# Side-chain swaps in a minibinder against an Escherichia coli TonB-dependent receptor-like barrel

The binder covered the last strand of the target's β-sheet, the loop leading into it and the adjoining face of the sheet. The target was a TonB-dependent receptor-like beta-barrel domain-containing protein from Escherichia coli. Strand 4 of the 90-residue minibinder paired with that last strand, while its helix 2 lay across the face.

Target sequence: MDYSGLDAGIKGKISNILDVGLSYALIHADAKRKDIGKITDLPTQTMTAWMTLKPWEPLSVTLSEEARSSSYSNSDGSQKAAGFAVTHIRADYTLGHGFSVNASVNNLFDTKYAYSEGFIEEGRNFWAGIEYTF

Starting binder: MEELLEFVERVAERLADEFNLELYREEEPDHVIIVLGANLPDGRRLFIIFVVFDDGRLIIEILIFNDPDVSPEEAIRSYLRHYERYRAHQ

The two are predicted to dock like this:
């Protein structure tokens, strides 16, 4: 089993209130033809993109996108998880004195997706929480 | 750190007993995760996750899933994947 690949990423501040980032991975796996079949659960391309808006000092809002090419779920190539793109959003607010609060909507557009065929990931879901740091 | 973890564990156990919640615990080298789970009357699935880090951070997160069959273990995996993605974007 041979693996080769490329990982690349860039991130930066567009302004004092806006940060962005993009990462991309290309993975080539060579199964030595015919003796082991398809590589399972290993997409050839993955990408993430994000932006964080900070309109006021205590508030940040991050929008992120995760995308993958299709992948095989078994080694004979008969089962295949489709490629997908899924969007997430999260807000964080610093309260001071070591406390912050957050709220998230994951899978904002309720995309049906799986990293491996048959194992469907969650639809749109909602989180809220508190973090304390001493 | 042990004092914070013991306190959180006692609170979680008390809440689980009082409200008849599922209780699940997972330990990693740098943190402990304690999960309380319930099904809401409207058919959604609710979790309260406590993450106690060895560096003194405490996170309490409420997760709501539309799928009523999400297990505590699935909720932890989902939480960690999204949390790590968010941290990497910082």
């Amino acid at each position: 089993m041979d693996y080769s690949g490329l990982d690349a990423g860039i991130k930066g501040k567009i302004s004092n209130i806006l940060d962005v980032g993009l990462s991309y991975a290309l993975i080539h796996a060579d199964a030595k033809r015919k003796d082991i079949g398809k590589i399972t659960d290993l997409p050839t391309q993955t990408m993430t993109a994000w932006m964080t808006l900070k309109p006021w000092e205590p508030l940040s809002v991050t929008l992120s996108e995760e995308a993958r090419s299709s992948s095989y779920s078994n080694s004979d190539g008969s089962q295949k998880a489709a490629g997908f793109a899924v969007t997430h959003i999260r807000a964080d607010y610093t309260l001071g004195h070591g406390f912050s609060v957050n709220a998230s909507v994951n899978n904002l557009f309720d995309t049906k997706y799986a990293y491996s065929e048959g194992f469907i990931e969650e639809g749109r879901n909602f989180w809220a929480g508190i973090e304390y740091t001493f | 750190m042990e004092e914070l973890l013991e306190f959180v564990e006692r609170v979680a156990e008390r809440l689980a007993d009082e409200f008849n919640l599922e209780l699940y615990r997972e330990e990693e080298p740098d943190h402990v995760i304690i999960v309380l789970g319930a099904n809401l009357p409207d058919g959604r699935r609710l979790f309260i996750i406590f993450v106690v880090f060895d560096d003194g951070r405490l996170i309490i997160e409420i997760l709501i899933f539309n799928d009523p069959d999400v297990s505590p273990e699935e909720a932890i995996r989902s939480y960690l994947r999204h949390y790590e993605r968010y941290r990497a974007h910082q």

Every structure and effect on binding described here came from a computational prediction, and none was measured. Each trial changed binder residues in the baseline, the best design up to that point, and was compared with it.

## Trial 1: tryptophan in place of Phe65

This swap was predicted to impair binding severely. At the end of strand 4, phenylalanine had rested against target Glu122 and Asn125. Tryptophan kept only the Glu122 contact, and binder Asn66 lost its hydrogen bond to the backbone of target Arg124, suggesting that the larger ring disturbed the fit against the loop.

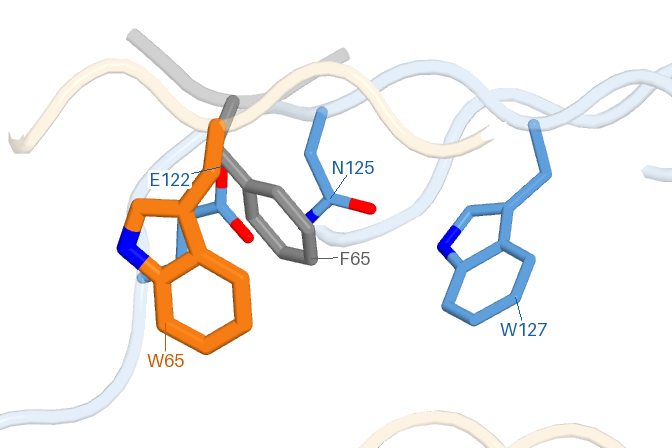
Tryptophan (orange) in place of Phe65 (gray), with target Glu122, Asn125 and Trp127 (blue). Dashes in these pictures mark polar contacts in a single prediction; only those that persist from model to model count as bonds in the text.

## Trial 2: methionine in place of Ile64

Predicted binding was essentially unchanged with methionine, so the baseline stayed. Both residues joined strand 4 to target Phe126 through a backbone hydrogen bond, which does not require a particular side chain.

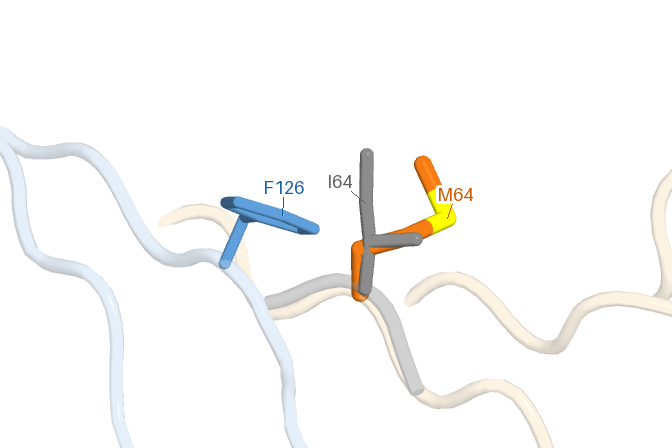
Methionine in place of Ile64, beside target Phe126.

## Trial 3: histidines in place of Phe65 and Tyr79

The double swap ranked far lower. Binder His79, in helix 2, still lay against target Trp127, but His65 lost target Asn125 and retained only Glu122. Smaller, more polar rings may have covered this patch less well, although neither swap could be blamed individually.

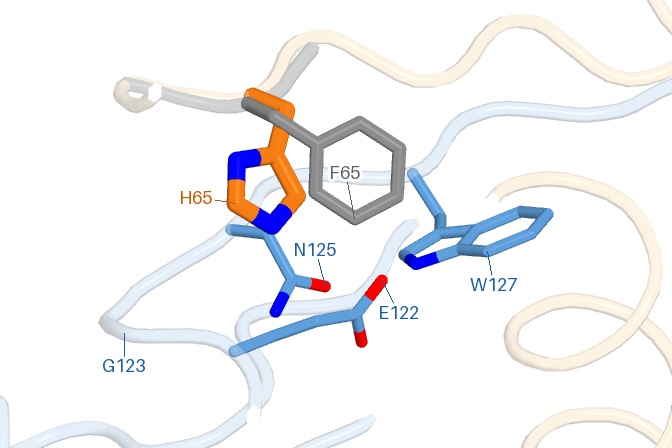
Histidine in place of Phe65, with target Glu122, Gly123, Asn125 and Trp127.

## Trial 4: leucine in place of Ser78, tryptophan in place of Tyr86

Together, these helix 2 swaps were expected to hurt. Leucine pressed against target Glu122, which serine had only grazed. Tyrosine had touched target Arg90 and hydrogen-bonded to Asp92, whereas tryptophan spread over target Thr62, Ser64, His88, Ile89 and Arg90 and bonded to Asn106. The lost tyrosine bond, or a nonpolar group beside a carboxylate, may have outweighed the broader packing.

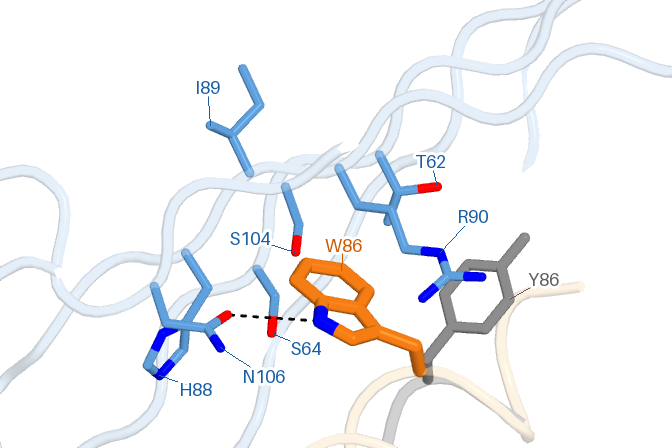
Tryptophan in place of Tyr86, with target Thr62, Ser64, His88, Arg90 and Asn106.

## Trial 5: leucine in place of Ile62

Leucine was predicted to be tolerated, with no gain, and was not kept. This strand 4 position met target Ala128 through a backbone hydrogen bond, which survived the change in side-chain branching.

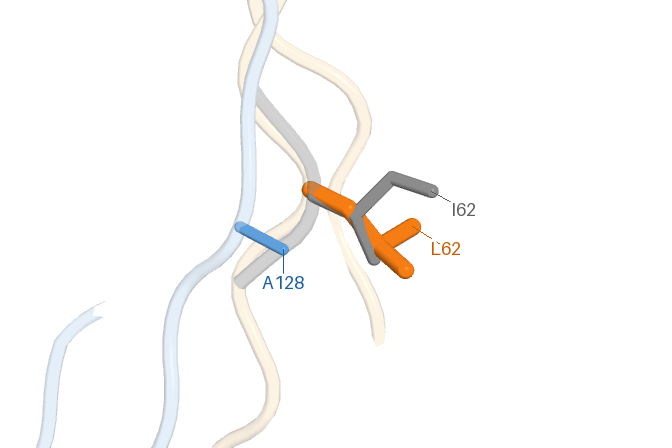
Leucine in place of Ile62, beside target Ala128.

## Trial 6: tyrosine in place of Ile60

The tyrosine variant ranked about level with the baseline. It preserved strand 4's backbone bond to target Ile130 and added packing on that residue. Farther along, binder Ile64 lost its backbone bond to target Phe126, so gains and losses may have cancelled.

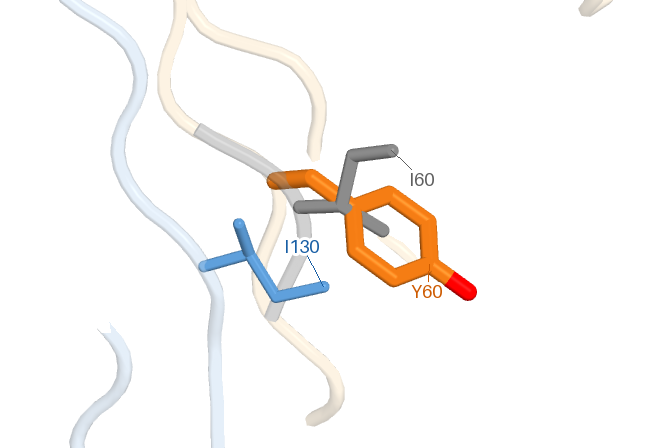
Tyrosine in place of Ile60, beside target Ile130.

## Trial 7: valine in place of Ile62

Valine left predicted binding much the same. Like isoleucine, it is β-branched and suits a strand, and the backbone bond to target Ala128 persisted with the shorter side chain.

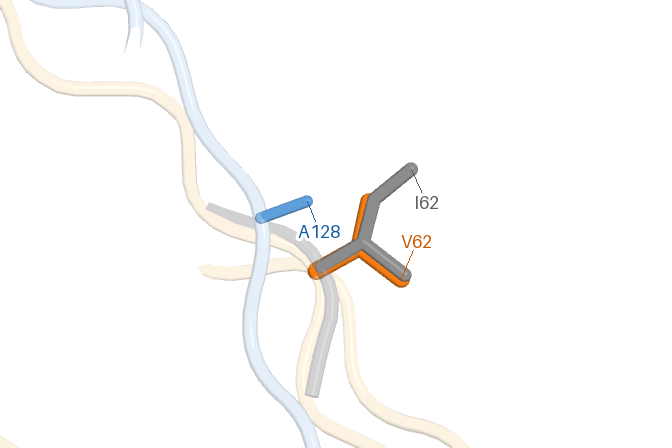
Valine in place of Ile62, beside target Ala128.

## Trial 8: isoleucine in place of Leu58, tyrosine in place of His89

This pair was predicted to be neutral, and the starting design remained the baseline. Binder position 58 kept its backbone bond to target Tyr132. At the end of helix 2, histidine had touched target Trp50, and tyrosine also reached target Thr48, Thr62 and Ser64. The contacts did not explain why wider coverage brought no benefit.

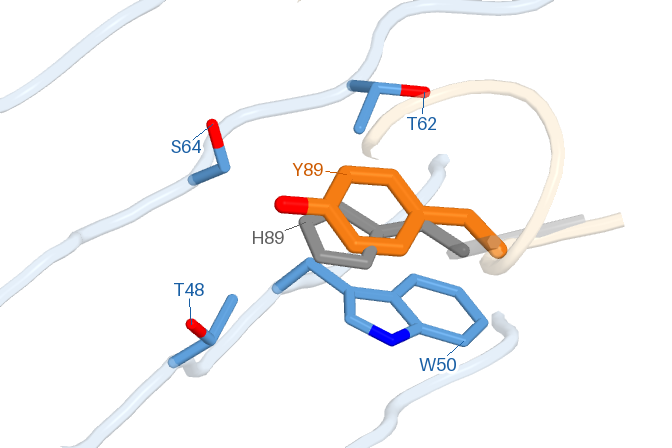
Tyrosine in place of His89, with target Thr48, Trp50, Thr62 and Ser64.

## Trial 9: tryptophan in place of Glu61

The swap was predicted to be highly damaging. Midway along strand 4, glutamate had hydrogen-bonded to target Asn102 and lain against Trp127 and Ala128. The variant could not be placed reliably on the target, so its contacts were unknown. A bulky indole may not have fitted there.

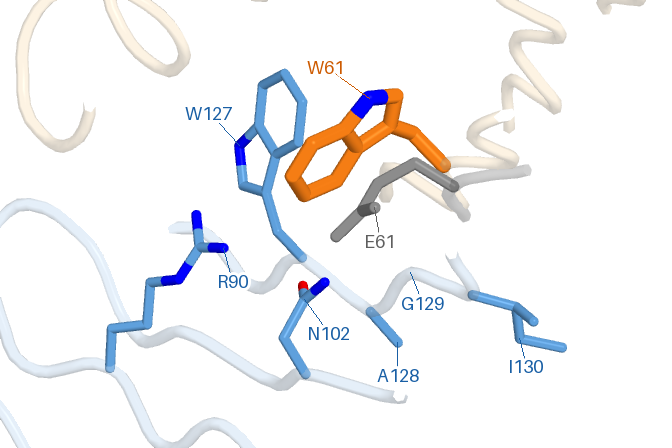
Tryptophan in place of Glu61, with target Arg90, Asn102, Trp127 and Ala128.

## Trial 10: asparagine in place of His82

Asparagine was predicted to improve binding and entered the baseline. From helix 2, histidine had leaned on target Asn106 and Trp127. Asparagine stayed against Trp127 and hydrogen-bonded to Asn106, plausibly because its compact amide matched the target's amide better. Binder Asn66 also gained hydrogen bonds to target Glu122, although binder Ile64 lost its backbone bond to target Phe126.

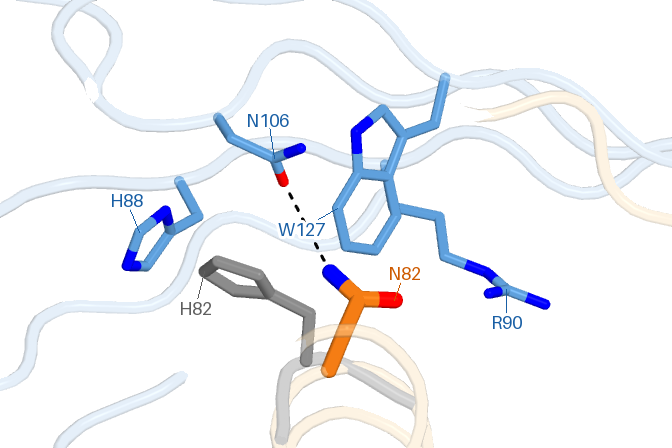
Asparagine in place of His82, with target His88, Arg90, Asn106 and Trp127.

## Trial 11: valine in place of Leu4, tryptophan in place of Tyr86

The combination ranked higher, and both swaps were carried forward. In helix 1, valine settled against target Phe134, which leucine had scarcely reached. Tyrosine had covered target Thr62 and Arg90 in this baseline, and tryptophan's broader ring added Ser64, His88 and Ile89.

Tryptophan had packed similarly in the lower-ranked trial 4, with another partner swap and before binder Asn82 was present. Its own contribution was never isolated.

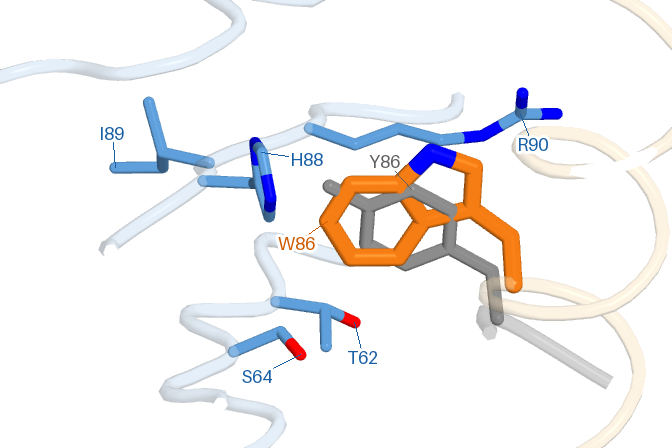
Tryptophan in place of Tyr86, with target Thr62, Ser64, His88, Ile89 and Arg90.

## Trial 12: aspartate in place of Asn66, leucine in place of Ser78

Predicted binding hardly moved, and neither swap was kept. In the binder's loop, aspartate gave up asparagine's hydrogen bonds to target Glu122 and Arg124. Leucine only brushed target Trp127, where serine had packed. New hydrogen bonds along strand 4, to target Asn102, Gly129 and Phe126, may have compensated.

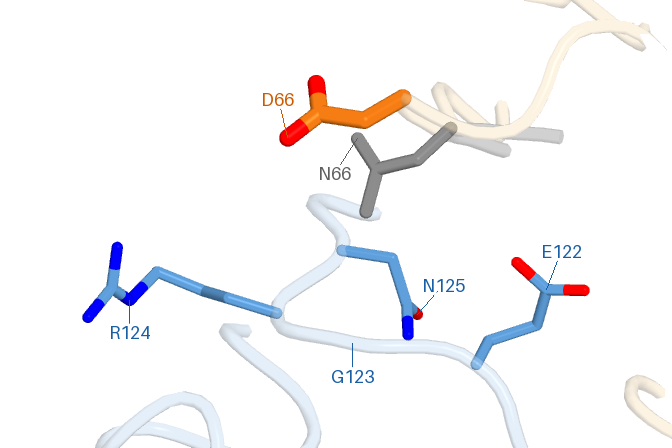
Aspartate in place of Asn66, with target Glu122, Gly123, Arg124 and Asn125.

## Trial 13: leucine in place of Ile62

On the updated baseline, leucine was expected neither to help nor to hurt. As in trial 5, the backbone bond to target Ala128 was the position's contact both before and after.

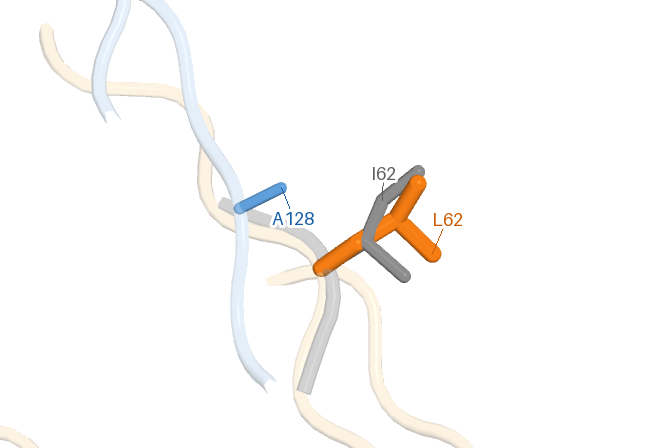
Leucine in place of Ile62, next to target Ala128.

## Trial 14: leucine in place of Ile59, alanine in place of Leu63

These strand 4 swaps were predicted to be tolerated but did not displace the baseline. Binder position 59 still touched target Glu131, and position 63 still touched target Trp127. Binder Ile49 and Glu61 also came against that indole, perhaps making up for alanine's small size.

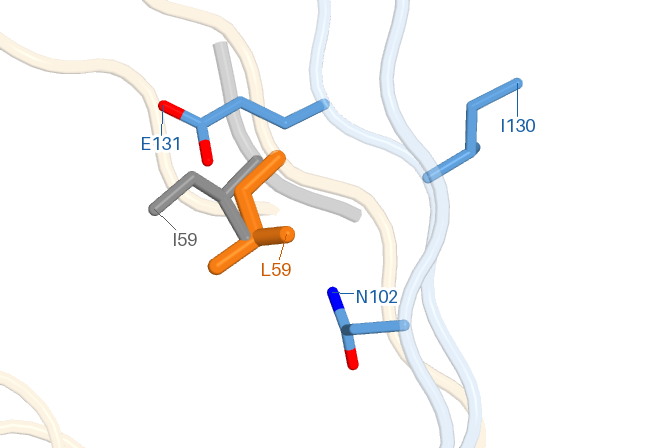
Leucine in place of Ile59, with target Asn102, Ile130 and Glu131.

## Trial 15: methionine in place of Leu58, tryptophan in place of Glu61

Predicted binding was sharply reduced. Leucine had paired with the backbone of target Tyr132 and glutamate had rested on target Ala128, but the variant gave no trustworthy arrangement to compare. Tryptophan was the likelier cause, having done the same alone in trial 9.

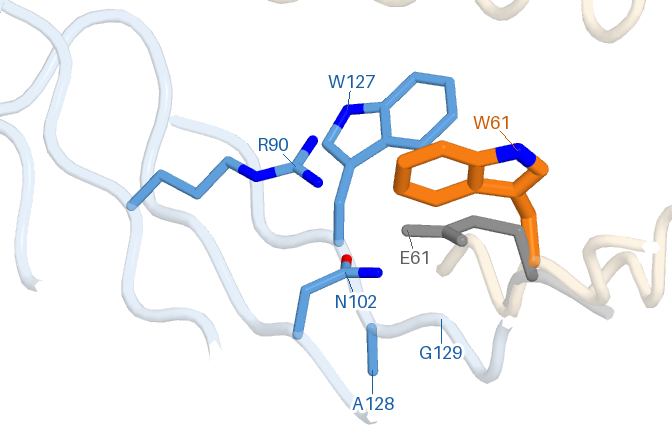
Tryptophan in place of Glu61, with target Arg90, Asn102, Trp127, Ala128 and Gly129.

## Trial 16: lysine in place of Glu61, leucine in place of Arg85

The two swaps were expected to hurt badly. Lysine traded glutamate's contact with target Ala128 for packing on Trp127 and a hydrogen bond to Asn102, but brought a positive charge near target Arg90. In helix 2, leucine stayed against target His88 without arginine's hydrogen bond to it. Charge repulsion and the missing bond could both have contributed.

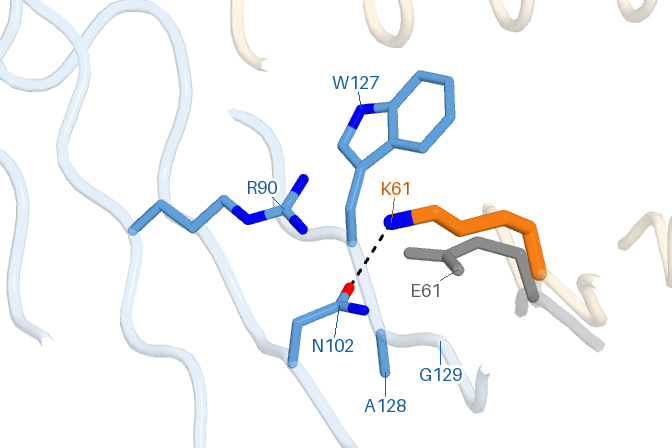
Lysine in place of Glu61, with target Arg90, Asn102, Trp127 and Ala128.

## Trial 17: valine in place of Glu61

With valine, the design ranked far lower. Packing shifted from target Ala128 to Gly129, and binder Ile64 and Asn66 lost hydrogen bonds to target Asn125 and Arg124, respectively. Because valine is small and favors strands, bulk alone could not explain this position's sensitivity. Every replacement had removed a negative charge near target Arg90, a possible common cause.

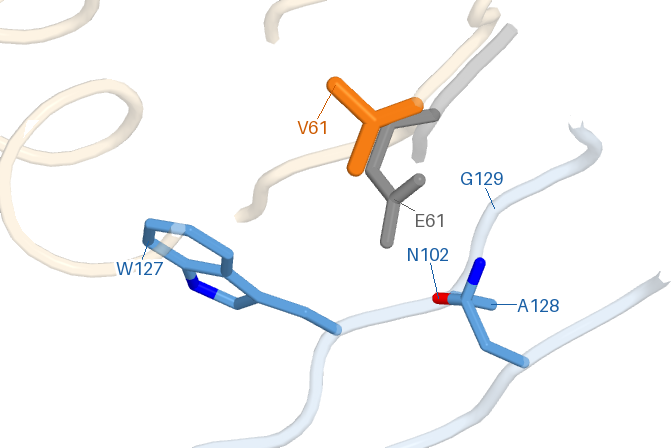
Valine in place of Glu61, with target Asn102, Trp127, Ala128 and Gly129.

## Trial 18: methionine in place of Ile64, aspartate in place of Ser78

This pair was predicted to be advantageous and joined the baseline. Methionine kept the backbone hydrogen bond to target Asn125 and restored pairing with Phe126, while binder Arg57 regained a salt bridge to target Glu131. Aspartate lay against target Trp127 as serine had, despite the like charge of target Glu121 nearby. Better strand pairing may have driven the gain, but methionine alone had been neutral in trial 2, so the credit belonged to the pair.

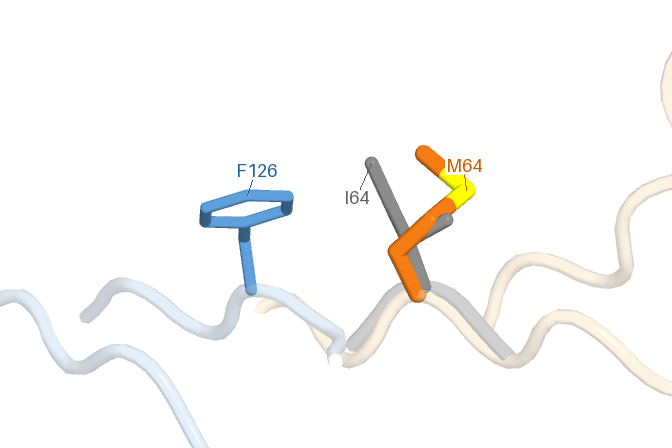
Methionine in place of Ile64, next to target Phe126.

## Trial 19: isoleucine in place of Met64, proline in place of Asn66

These swaps were predicted to impair binding and were dropped. Isoleucine kept the backbone bond to target Phe126 but lost the one to Asn125. Proline, which cannot donate a hydrogen bond, touched target Gly123 and forfeited asparagine's bonds to Glu122 and Arg124. Losing those bonds had been tolerated in trial 12, so proline's rigidity or the return to isoleucine may also have mattered.

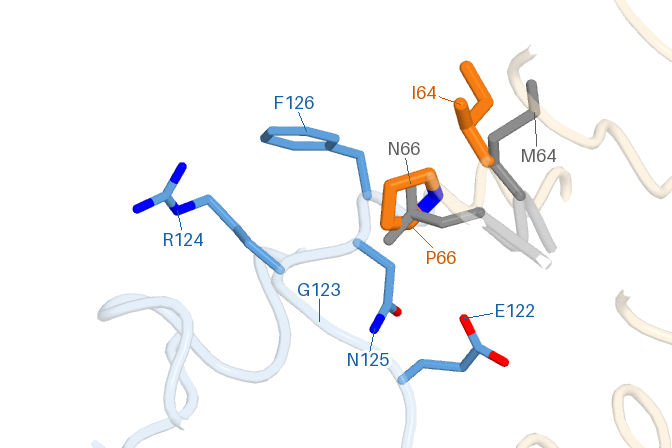
Proline in place of Asn66 and isoleucine in place of Met64, with target Glu122 through Phe126.

## The resulting design

The best design came from trial 18 and ranked far higher than the start, with a confidently predicted interface. It carried Val4, Met64, Asp78, Asn82 and Trp86.

Final binder: MEEVLEFVERVAERLADEFNLELYREEEPDHVIIVLGANLPDGRRLFIIFVVFDDGRLIIEILMFNDPDVSPEEAIRDYLRNYERWRAHQ

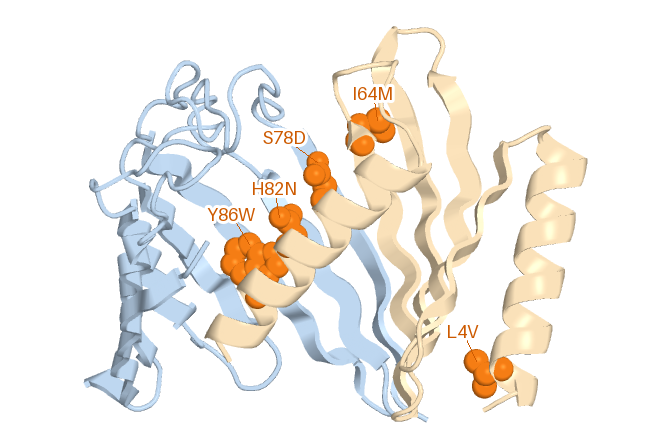
The final complex, with the target pale blue, the binder pale orange and side chains that differed from the start as orange spheres.

## What the predictions favored against this target

The predictions favored a binder strand paired along the target's edge from Phe126 to Phe134. Binder positions 58, 60, 62 and 64 worked mainly through their backbones and accepted other hydrophobic side chains. Positions 61 and 65 were more selective: every design that replaced Glu61 or Phe65 ranked far lower, pointing to an acidic residue at the former and a plain phenyl ring at the latter.

On the sheet's face, the favored binder surrounded target Trp127 with Leu63, Phe65, Asp78, Tyr79 and Asn82. The small amide at position 82, bonded to target Asn106, gave the only predicted gain traced to a single swap. Binder Arg57, Arg81 and Arg85 met target Glu131, Glu121 and Glu66, respectively. A broad tryptophan ring at binder position 86 was favored together with Val4, and Met64 together with Asp78.

The predictions argued against bulky, nonpolar or positive residues at binder position 61 and larger rings at 65. On evidence from paired swaps only, they also disfavored histidines at 65 and 79 and proline at 66. Extra contact alone did not reliably improve predicted binding.